# A minibinder against a bacterial DNA alkylation repair enzyme

## The starting interface

The target was a bacterial DNA alkylation repair enzyme, possibly a single domain of it. All structures and binding effects here were predictions from modelled interfaces, not measurements.

Target sequence: MPIFPILDTLKNDNCEVVRRSVANNLNDISKDNPDFVIETVEKWQGYTKETDALIKHASRTLLKQGEPKTLQLFGFDSKNIMLSNFDILTPSVKIGDALEFSFSLTNQNKTCKTLRLEYGLYYKKNNGDLSRKVFKISEREIEPNKVYKINRKQSFKLITTRKFHTGIHQLSIIINDQESQIKDFELVS

Starting binder, 65 residues: QDVDDMSDSEAEDAAERLIRLMYRYGWNGLSEDDKSLFYQLADKYGFAFTDRVFKMLAKLYFKNN

Here is the predicted structure of the unmutated complex.
């Protein structure tokens, strides 16, 4: 594994020519080995201003291609949209009742932004695995620097075509196809 | 040898040697003289040298894995 330790040592080298060549090398690597570069960005992000510029330049091919993890790491698909106060109000939900949750959005851009808001609900399957279903919340304009609090309920009422399995389920917020941290809740009898 | 006095052929030979040493020992395994030579070649040849070094190191890495 000789290339990564060399690049890692030189990621903040004092010589700009060296830093730029590290970035160029990573960008070339990303064309056939995207995961290597994505992992490198995850490891180096926040080290210094110079390293942050390096990894952004290194990611230019992946960003141009719209690679989802890379867009998420650099915030290009939800740039300056802040998700806060994401709370599951019912951490234990009885079958027949509803999951209740809330979150807040702030648009830190200087202009209004139109956002597609969704949530991912991870249902426990018979085999114990989780399967995500995406539910629409809204498409809405979000004004600069205004806080929008959103409350939602998801029914766990019995229906003829779906069986619910008790245990850990998961919930996430999705903003323009970017998924938030996933939070657990328990479905009980 | 002073890098300013190197012919392009001598600079190419130096680049190939540095690539082999970096591949075998990493950056921290280079002598201070070899690190100094690397920076002098980078100053004289710019990206023509530095891009070549890292491209060859990546080629060796991915070829062998």
């Amino acid at each position: 594994m000789p290339i990564f330790p060399i690049l890692d040592t030189l990621k903040n080298d004092n010589c700009e020519v060296v830093r730029r060549s590290v970035a160029n090398n990573l960008n070339d690597i990303s064309k056939d080995n995207p995961d290597f570069v994505i992992e490198t960005v995850e490891k180096w992000q926040g080290y210094t201003k110079e390293t942050d510029a390096l990894i952004k330049h290194a990611s230019r091919t992946l960003l141009k291609q719209g690679e989802p993890k890379t867009l998420q790491l650099f915030g290009f698909d939800s740039k300056n949209i802040m998700l806060s106060n994401f709370d599951i109000l019912t951490p234990s939900v009885k079958i027949g009742d509803a999951l209740e949750f809330s979150f807040s959005l702030t648009n830190q851009n200087k202009t209004c932004k139109t956002l597609r808001l969704e949530y991912g609900l991870y249902y426990k399957k018979n085999n114990g695995d989780l399967s995500r279903k995406v539910f629409k919340i809204s498409e809405r304009e979000i004004e600069p620097n205004k806080v929008y609090k959103i409350n939602r309920k998801q029914s766990f009422k019995l229906i003829t075509t779906r069986k619910f399995h008790t245990g850990i389920h998961q919930l996430s917020i999705i903003i323009n196809d970017q998924e938030s941290q996933i939070k657990d809740f328990e479905l009980v009898s | 040898q002073d890098v300013d006095d190197m012919s392009d052929s001598e600079a190419e030979d130096a680049a190939e040697r540095l690539i082999r040493l970096m591949y075998r020992y990493g950056w921290n395994g280079l002598s201070e003289d070899d690190k100094s030579l690397f920076y002098q070649l980078a100053d004289k040849y710019g990206f023509a040298f530095t891009d070549r070094v890292f491209k060859m190191l990546a080629k060796l890495y991915f070829k062998n894995n």

The binder's third helix made most of the contacts. Its Phe47, Thr50 and Asp51 met the target helix bearing Val17, Arg20, Ser21 and Asn24, while its Phe54 lay among the target's Leu7, Leu10, Val18, Ser21, Val22 and Asn25. Further along, binder residues Leu57, Ala58, Tyr61 and Phe62 covered largely hydrophobic surface. The binder's Met22, Trp27, Phe38 and Tyr39 added contacts from the other helices and a loop.

## The third helix and the neighboring loop

The first candidate had alanine in place of Gly26 and serine in place of Leu57. It ranked far worse than the start, with no reliable pose. Leu57 had rested on the target's Ile3 and Ile6, which a small polar serine would cover poorly, though losing the loop's flexible glycine may also have mattered.

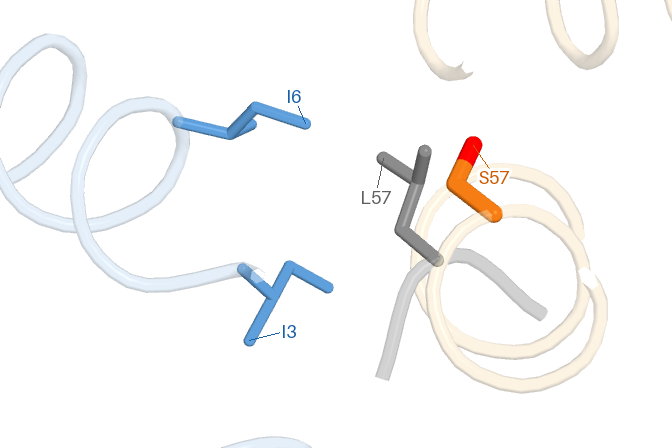
Serine in place of Leu57 near the target's Ile3 and Ile6, with the old side chain gray, the new one orange and target residues blue. Each close-up shows one of several predicted models, with close polar atoms joined by dashes; the text counts only contacts that most of the models share.

Glutamine in place of Asn28, with glutamate in place of Phe47, was predicted to be tolerated, ranking about level with the start, which remained the running best. Position 28 still only grazed the target's Thr9. Glu47 gave up phenylalanine's contact with the target's Val17 but formed a salt bridge to its Arg20, possibly an even trade.

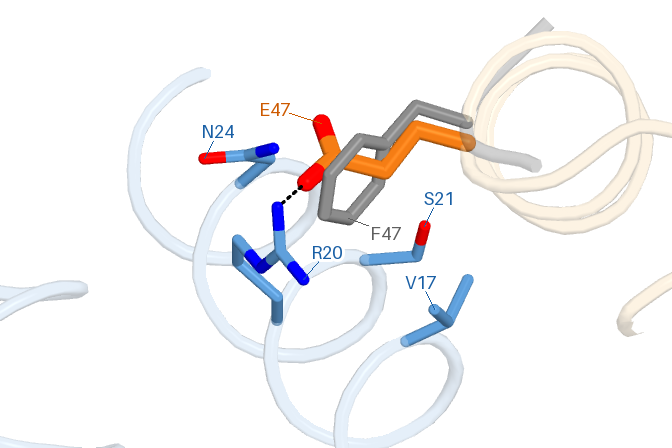
Glutamate in place of Phe47, with the target's Val17, Arg20, Ser21 and Asn24.

With leucine in place of Phe47 and tyrosine in place of Leu57, the design ranked worse. Both kept their predecessors' partners, but the binder's Ala58 lost the target's Ile29. The bulkier tyrosine may have nudged the helix.

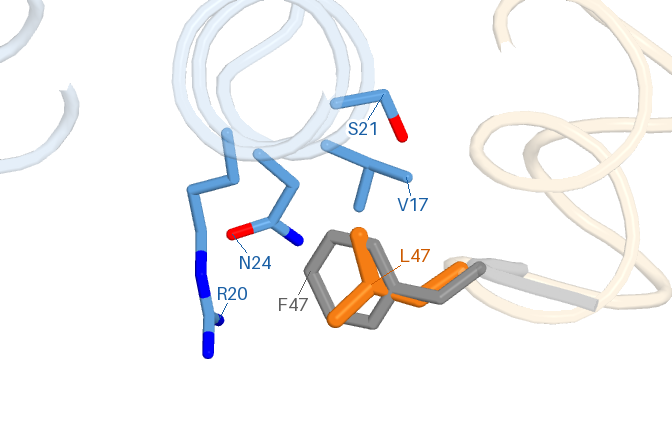
Leucine in place of Phe47, beside the target's Val17 and Arg20.

Tyrosine in place of Trp27 and isoleucine in place of Tyr61 were together computed to be very unfavorable. The smaller side chains still reached the same target residues, Thr9 and Leu10 from position 27 and Pro2 and Ile3 from 61. Elsewhere contacts shuffled, and the binder's Met22 left the target's Ile6, but these changes did not clearly explain so large a drop.

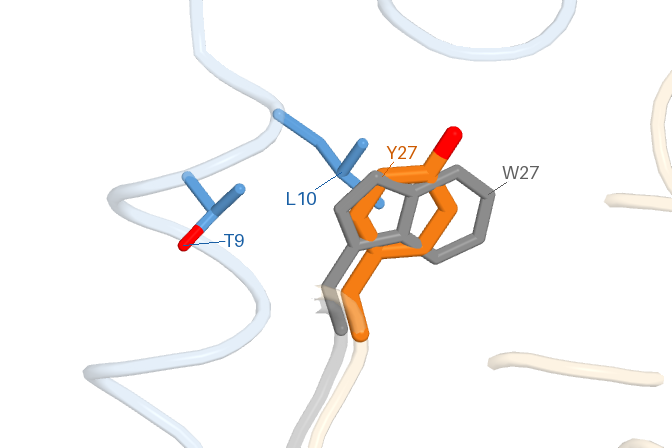
Tyrosine in place of Trp27, beside the target's Thr9 and Leu10.

A candidate with serine in place of Ala42 and isoleucine in place of Lys55 was expected to be a weaker binder. Both new residues merely brushed the target. The cost may have been indirect, as the binder's Phe54 lost the target's Val18, and its Ala58 and Phe62 lost the target's Ile29.

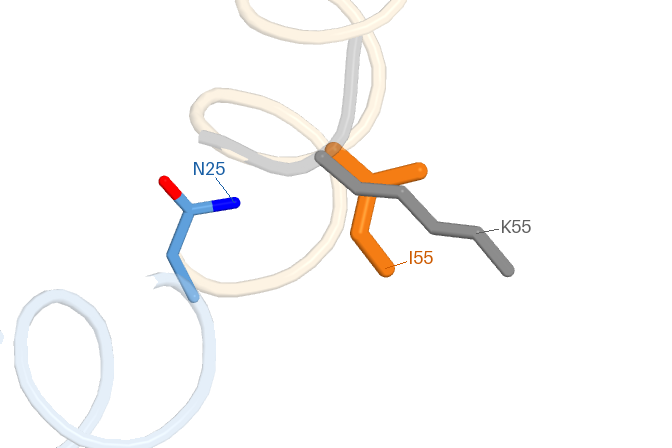
Isoleucine in place of Lys55, near the target's Asn25.

## Around the target's Ser21 and Asn25

Leucine in place of Ala42, with isoleucine in place of Asp51, was predicted to be severely damaging. No dependable pose emerged. Isoleucine's side chain cannot supply the hydrogen bonds that aspartate made to the target's Ser21 and Asn24, and leucine may have crowded position 42.

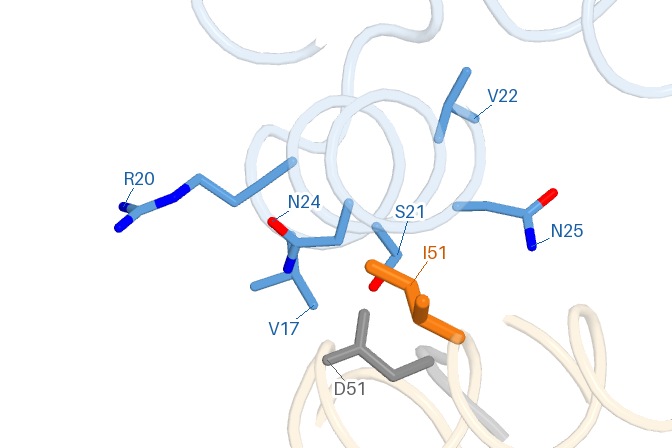
Isoleucine in place of Asp51, laid onto the earlier pose near the target's Ser21 and Asn24.

Aspartate in place of Asn28 and threonine in place of Phe54 also ranked far worse, leaving the binder's placement uncertain. Asn28 had hardly met the target, so suspicion fell on threonine, which is probably too short and polar for the hydrophobic hollow Phe54 had filled.

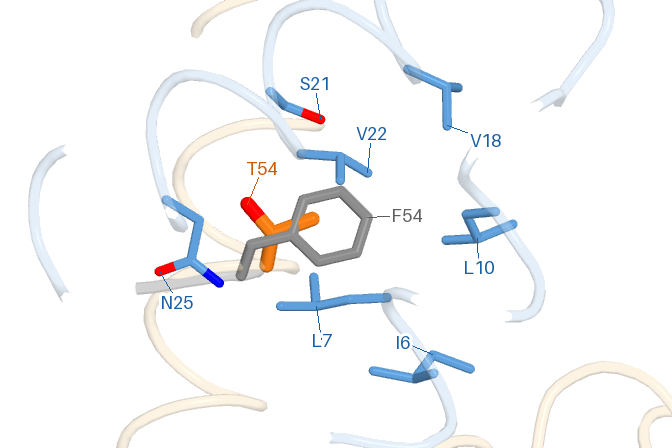
Threonine in place of Phe54, with the target's Leu7, Leu10, Val18 and Val22.

Next came aspartate in place of Thr50 and valine in place of Ala58, a pair computed to be strongly unfavorable. The model found no convincing pose. Threonine had both touched the target's Val17 and hydrogen-bonded to its Ser21, a mixed role ill suited to a charged residue. Valine is also less comfortable in a helix than alanine.

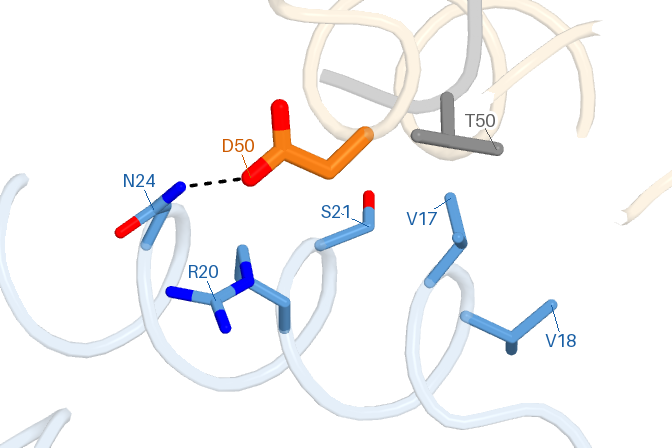
Aspartate in place of Thr50, near the target's Val17 and Ser21.

Glutamate in place of Phe47, now with leucine in place of Phe54, ranked better and became the running best. Glu47 again paired with the target's Arg20. Leu54 no longer reached the target's Leu10 or Val18, but kept Leu7, Ser21, Val22 and the backbone hydrogen bond to Asn25. Since glutamate had looked neutral earlier, leucine may have fitted more easily, although it was never tested alone.

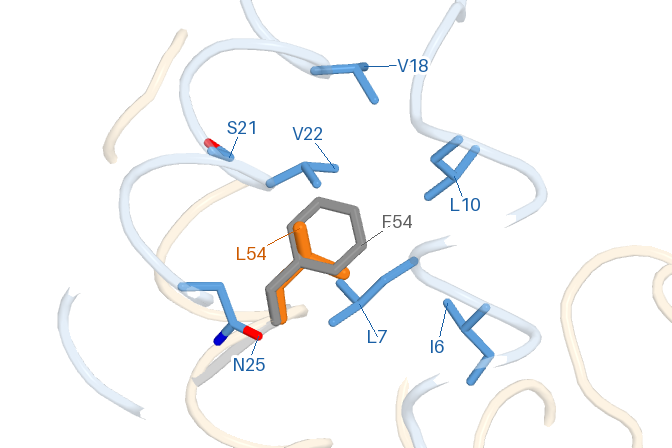
Leucine in place of Phe54, with the target's Leu7, Ser21, Val22 and Asn25.

On that new background, arginine in place of Leu54 and methionine in place of Leu57 gave what was expected to be a much weaker binder, without a trustworthy pose. Burying a charge beside the target's Leu7 and Val22 seemed a likelier cause than the conservative swap at 57.

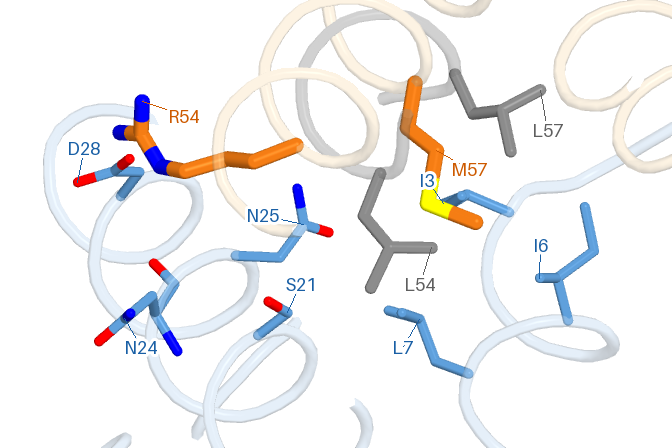
Arginine in place of Leu54 and methionine in place of Leu57, laid onto the earlier pose near the target's Ile6, Leu7 and Asn25.

## The edge near the target's Ile29

Alanine in place of Tyr25 and leucine in place of Phe62 were jointly predicted to be advantageous, and both were carried forward into the running best. Neither new residue held a steady target contact, so Phe62's packing on the target's Ile29, Asn33 and Phe36 was gone. The helix may have settled differently: the binder's Glu47 gained a hydrogen bond to the target's Asn24, and its Thr50 gained one to the target's Val17 backbone, along with packing on Val18.

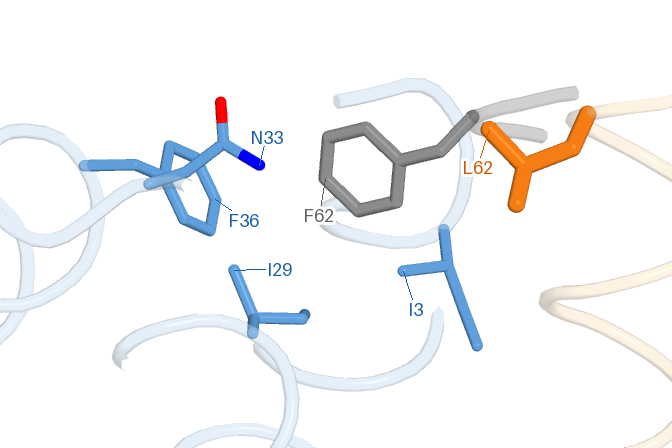
Leucine in place of Phe62, with the target's Ile29, Asn33 and Phe36.

Alanine in place of Gly26, with phenylalanine back in place of Leu62, ranked worse than this running best. Ala26, like glycine, only skimmed the target's Ile6. Phe62 reached the target's Met1, Ile29 and Asn33, but the contacts just gained by the binder's Glu47 and Thr50 disappeared, suggesting that the two ends of the helix competed.

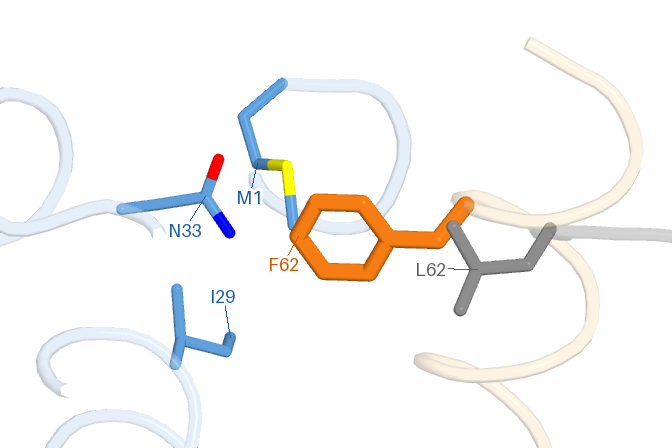
Phenylalanine in place of Leu62, beside the target's Met1, Ile29 and Asn33.

## Along the target helix from Val17 to Asn25

Isoleucine in place of Thr50 and glutamate in place of Lys63 were computed to be highly unfavorable, yielding no credible pose. Lys63 had made no lasting target contact. Isoleucine shares threonine's branching but lacks its hydroxyl, so the loss of hydrogen bonds to the target's Val17 backbone and Ser21 was a plausible cause.

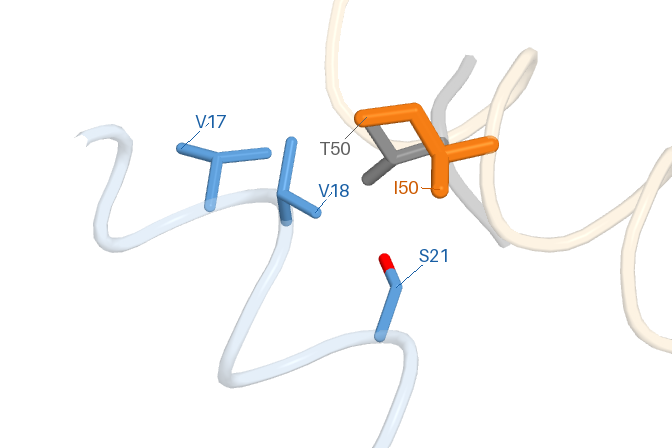
Isoleucine in place of Thr50, near the target's Val17, Val18 and Ser21.

The candidate with glutamine in place of Glu47 and serine in place of Asp51 was expected to be a weaker binder. Gln47 hydrogen-bonded to the target's Ser21 and Asn24 but could not form the salt bridge to its Arg20. The shorter Ser51 kept the target's Ser21 and lost Asn24. Either loss could have contributed.

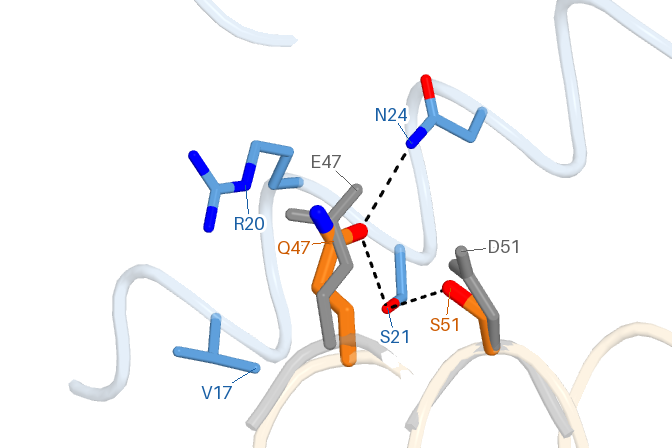
Glutamine in place of Glu47 and serine in place of Asp51, with the target's Arg20, Ser21 and Asn24.

Aspartate in place of Glu47 and leucine in place of Asp51 ranked far worse. The salt bridge to the target's Arg20 survived, but neither position hydrogen-bonded to its Asn24. Leu51 lay against the target's Asn24 and Asn25 and kept only the backbone bond to Ser21, probably leaving polar groups covered without partners.

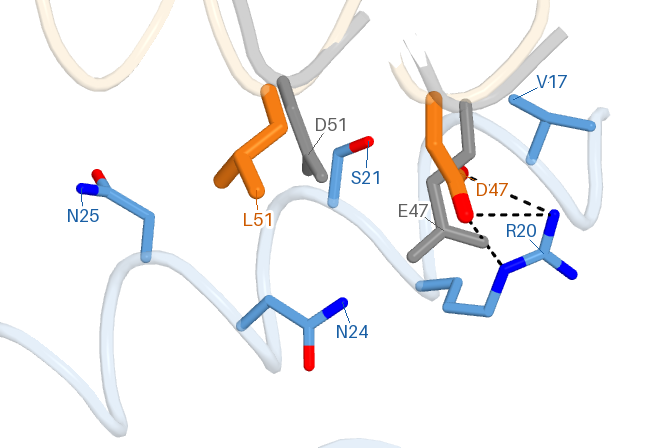
Aspartate in place of Glu47 and leucine in place of Asp51, with the target's Arg20, Ser21, Asn24 and Asn25.

Histidine in place of Glu47, with threonine in place of Tyr61, was predicted to be damaging. His47 leaned on the target's Arg20 without the salt bridge or the bond to Asn24. Thr61 kept the target's Pro2 but fell short of Ile3 and Ile6, so both polar and hydrophobic contacts suffered.

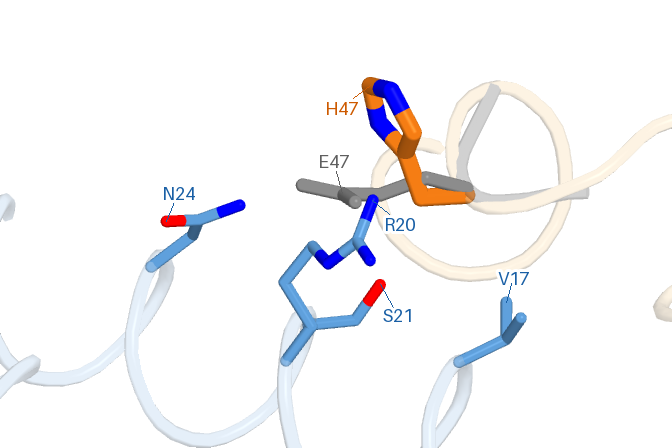
Histidine in place of Glu47, near the target's Arg20 and Asn24.

Leucine in place of Met22 and tyrosine in place of Thr50 produced a candidate that ranked far worse. The pose shifted, with Leu22 meeting the target's Cys15 instead of Ile6, and the binder's Trp27 and Phe38 losing the target's Leu10 and Val18. Tyrosine lacked threonine's side-chain hydrogen bonds and may have been too large for this spot.

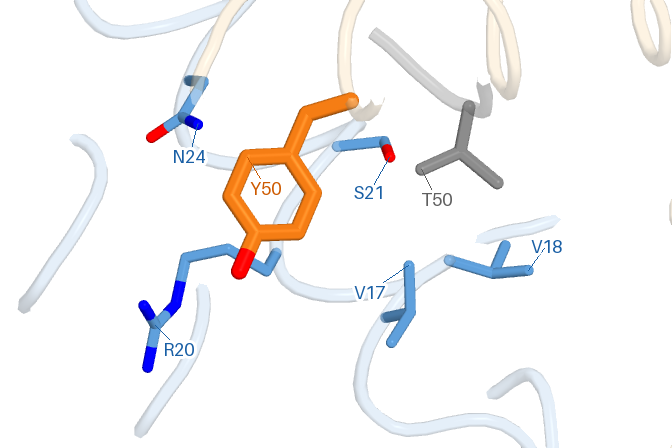
Tyrosine in place of Thr50, with the target's Val17, Arg20 and Ser21.

Histidine in place of Leu54 and valine in place of Leu57 were predicted to be very damaging, with no well-defined pose. Histidine brought a polar ring to a site beside the target's Val22, while the shorter valine may have fitted less well against its Ile6.

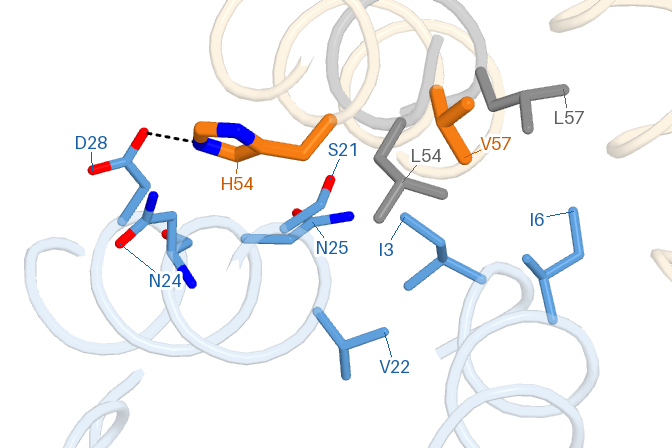
Histidine in place of Leu54 and valine in place of Leu57, near the target's Ile6, Val22 and Asn25.

## The final design and what the target favors

The overall best carried alanine in place of Tyr25, glutamate in place of Phe47, and leucine in place of both Phe54 and Phe62. It ranked far better than the start, with a confidently predicted interface.

Final binder: QDVDDMSDSEAEDAAERLIRLMYRAGWNGLSEDDKSLFYQLADKYGEAFTDRVLKMLAKLYLKNN

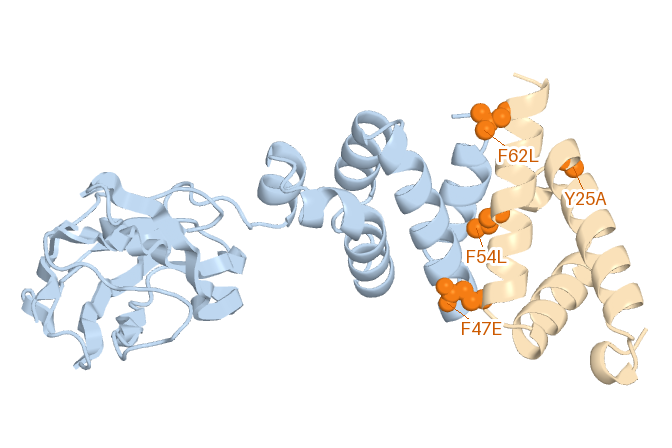
The whole final complex, with the target pale blue, the binder pale orange and side chains that differ from the start as orange spheres.

Because swaps came in pairs, preferences at single positions remain inferences. The predictions favor a polar cluster on the binder's third helix: glutamate at 47 to reach the target's Arg20 and Asn24, a small hydroxyl-bearing threonine at 50 for its Val17 and Ser21, and aspartate at 51 for its Ser21 and Asn24.

Beside this cluster they favor hydrophobic cover, with binder leucines at 54 and 57 against the target's Val22 and Ile6, and tyrosine at 61 over its Pro2, Ile3 and Ile6. The binder's Met22, Trp27, Phe38 and Tyr39 supplied the flanking contacts.

The predictions disfavor polar or charged side chains at binder position 54, purely hydrophobic ones at 50 and 51, bulk or charge at 50, and shorter ones at 57 and 61. Extra contact was not always rewarded, since the best design left the target's Ile29 patch uncovered.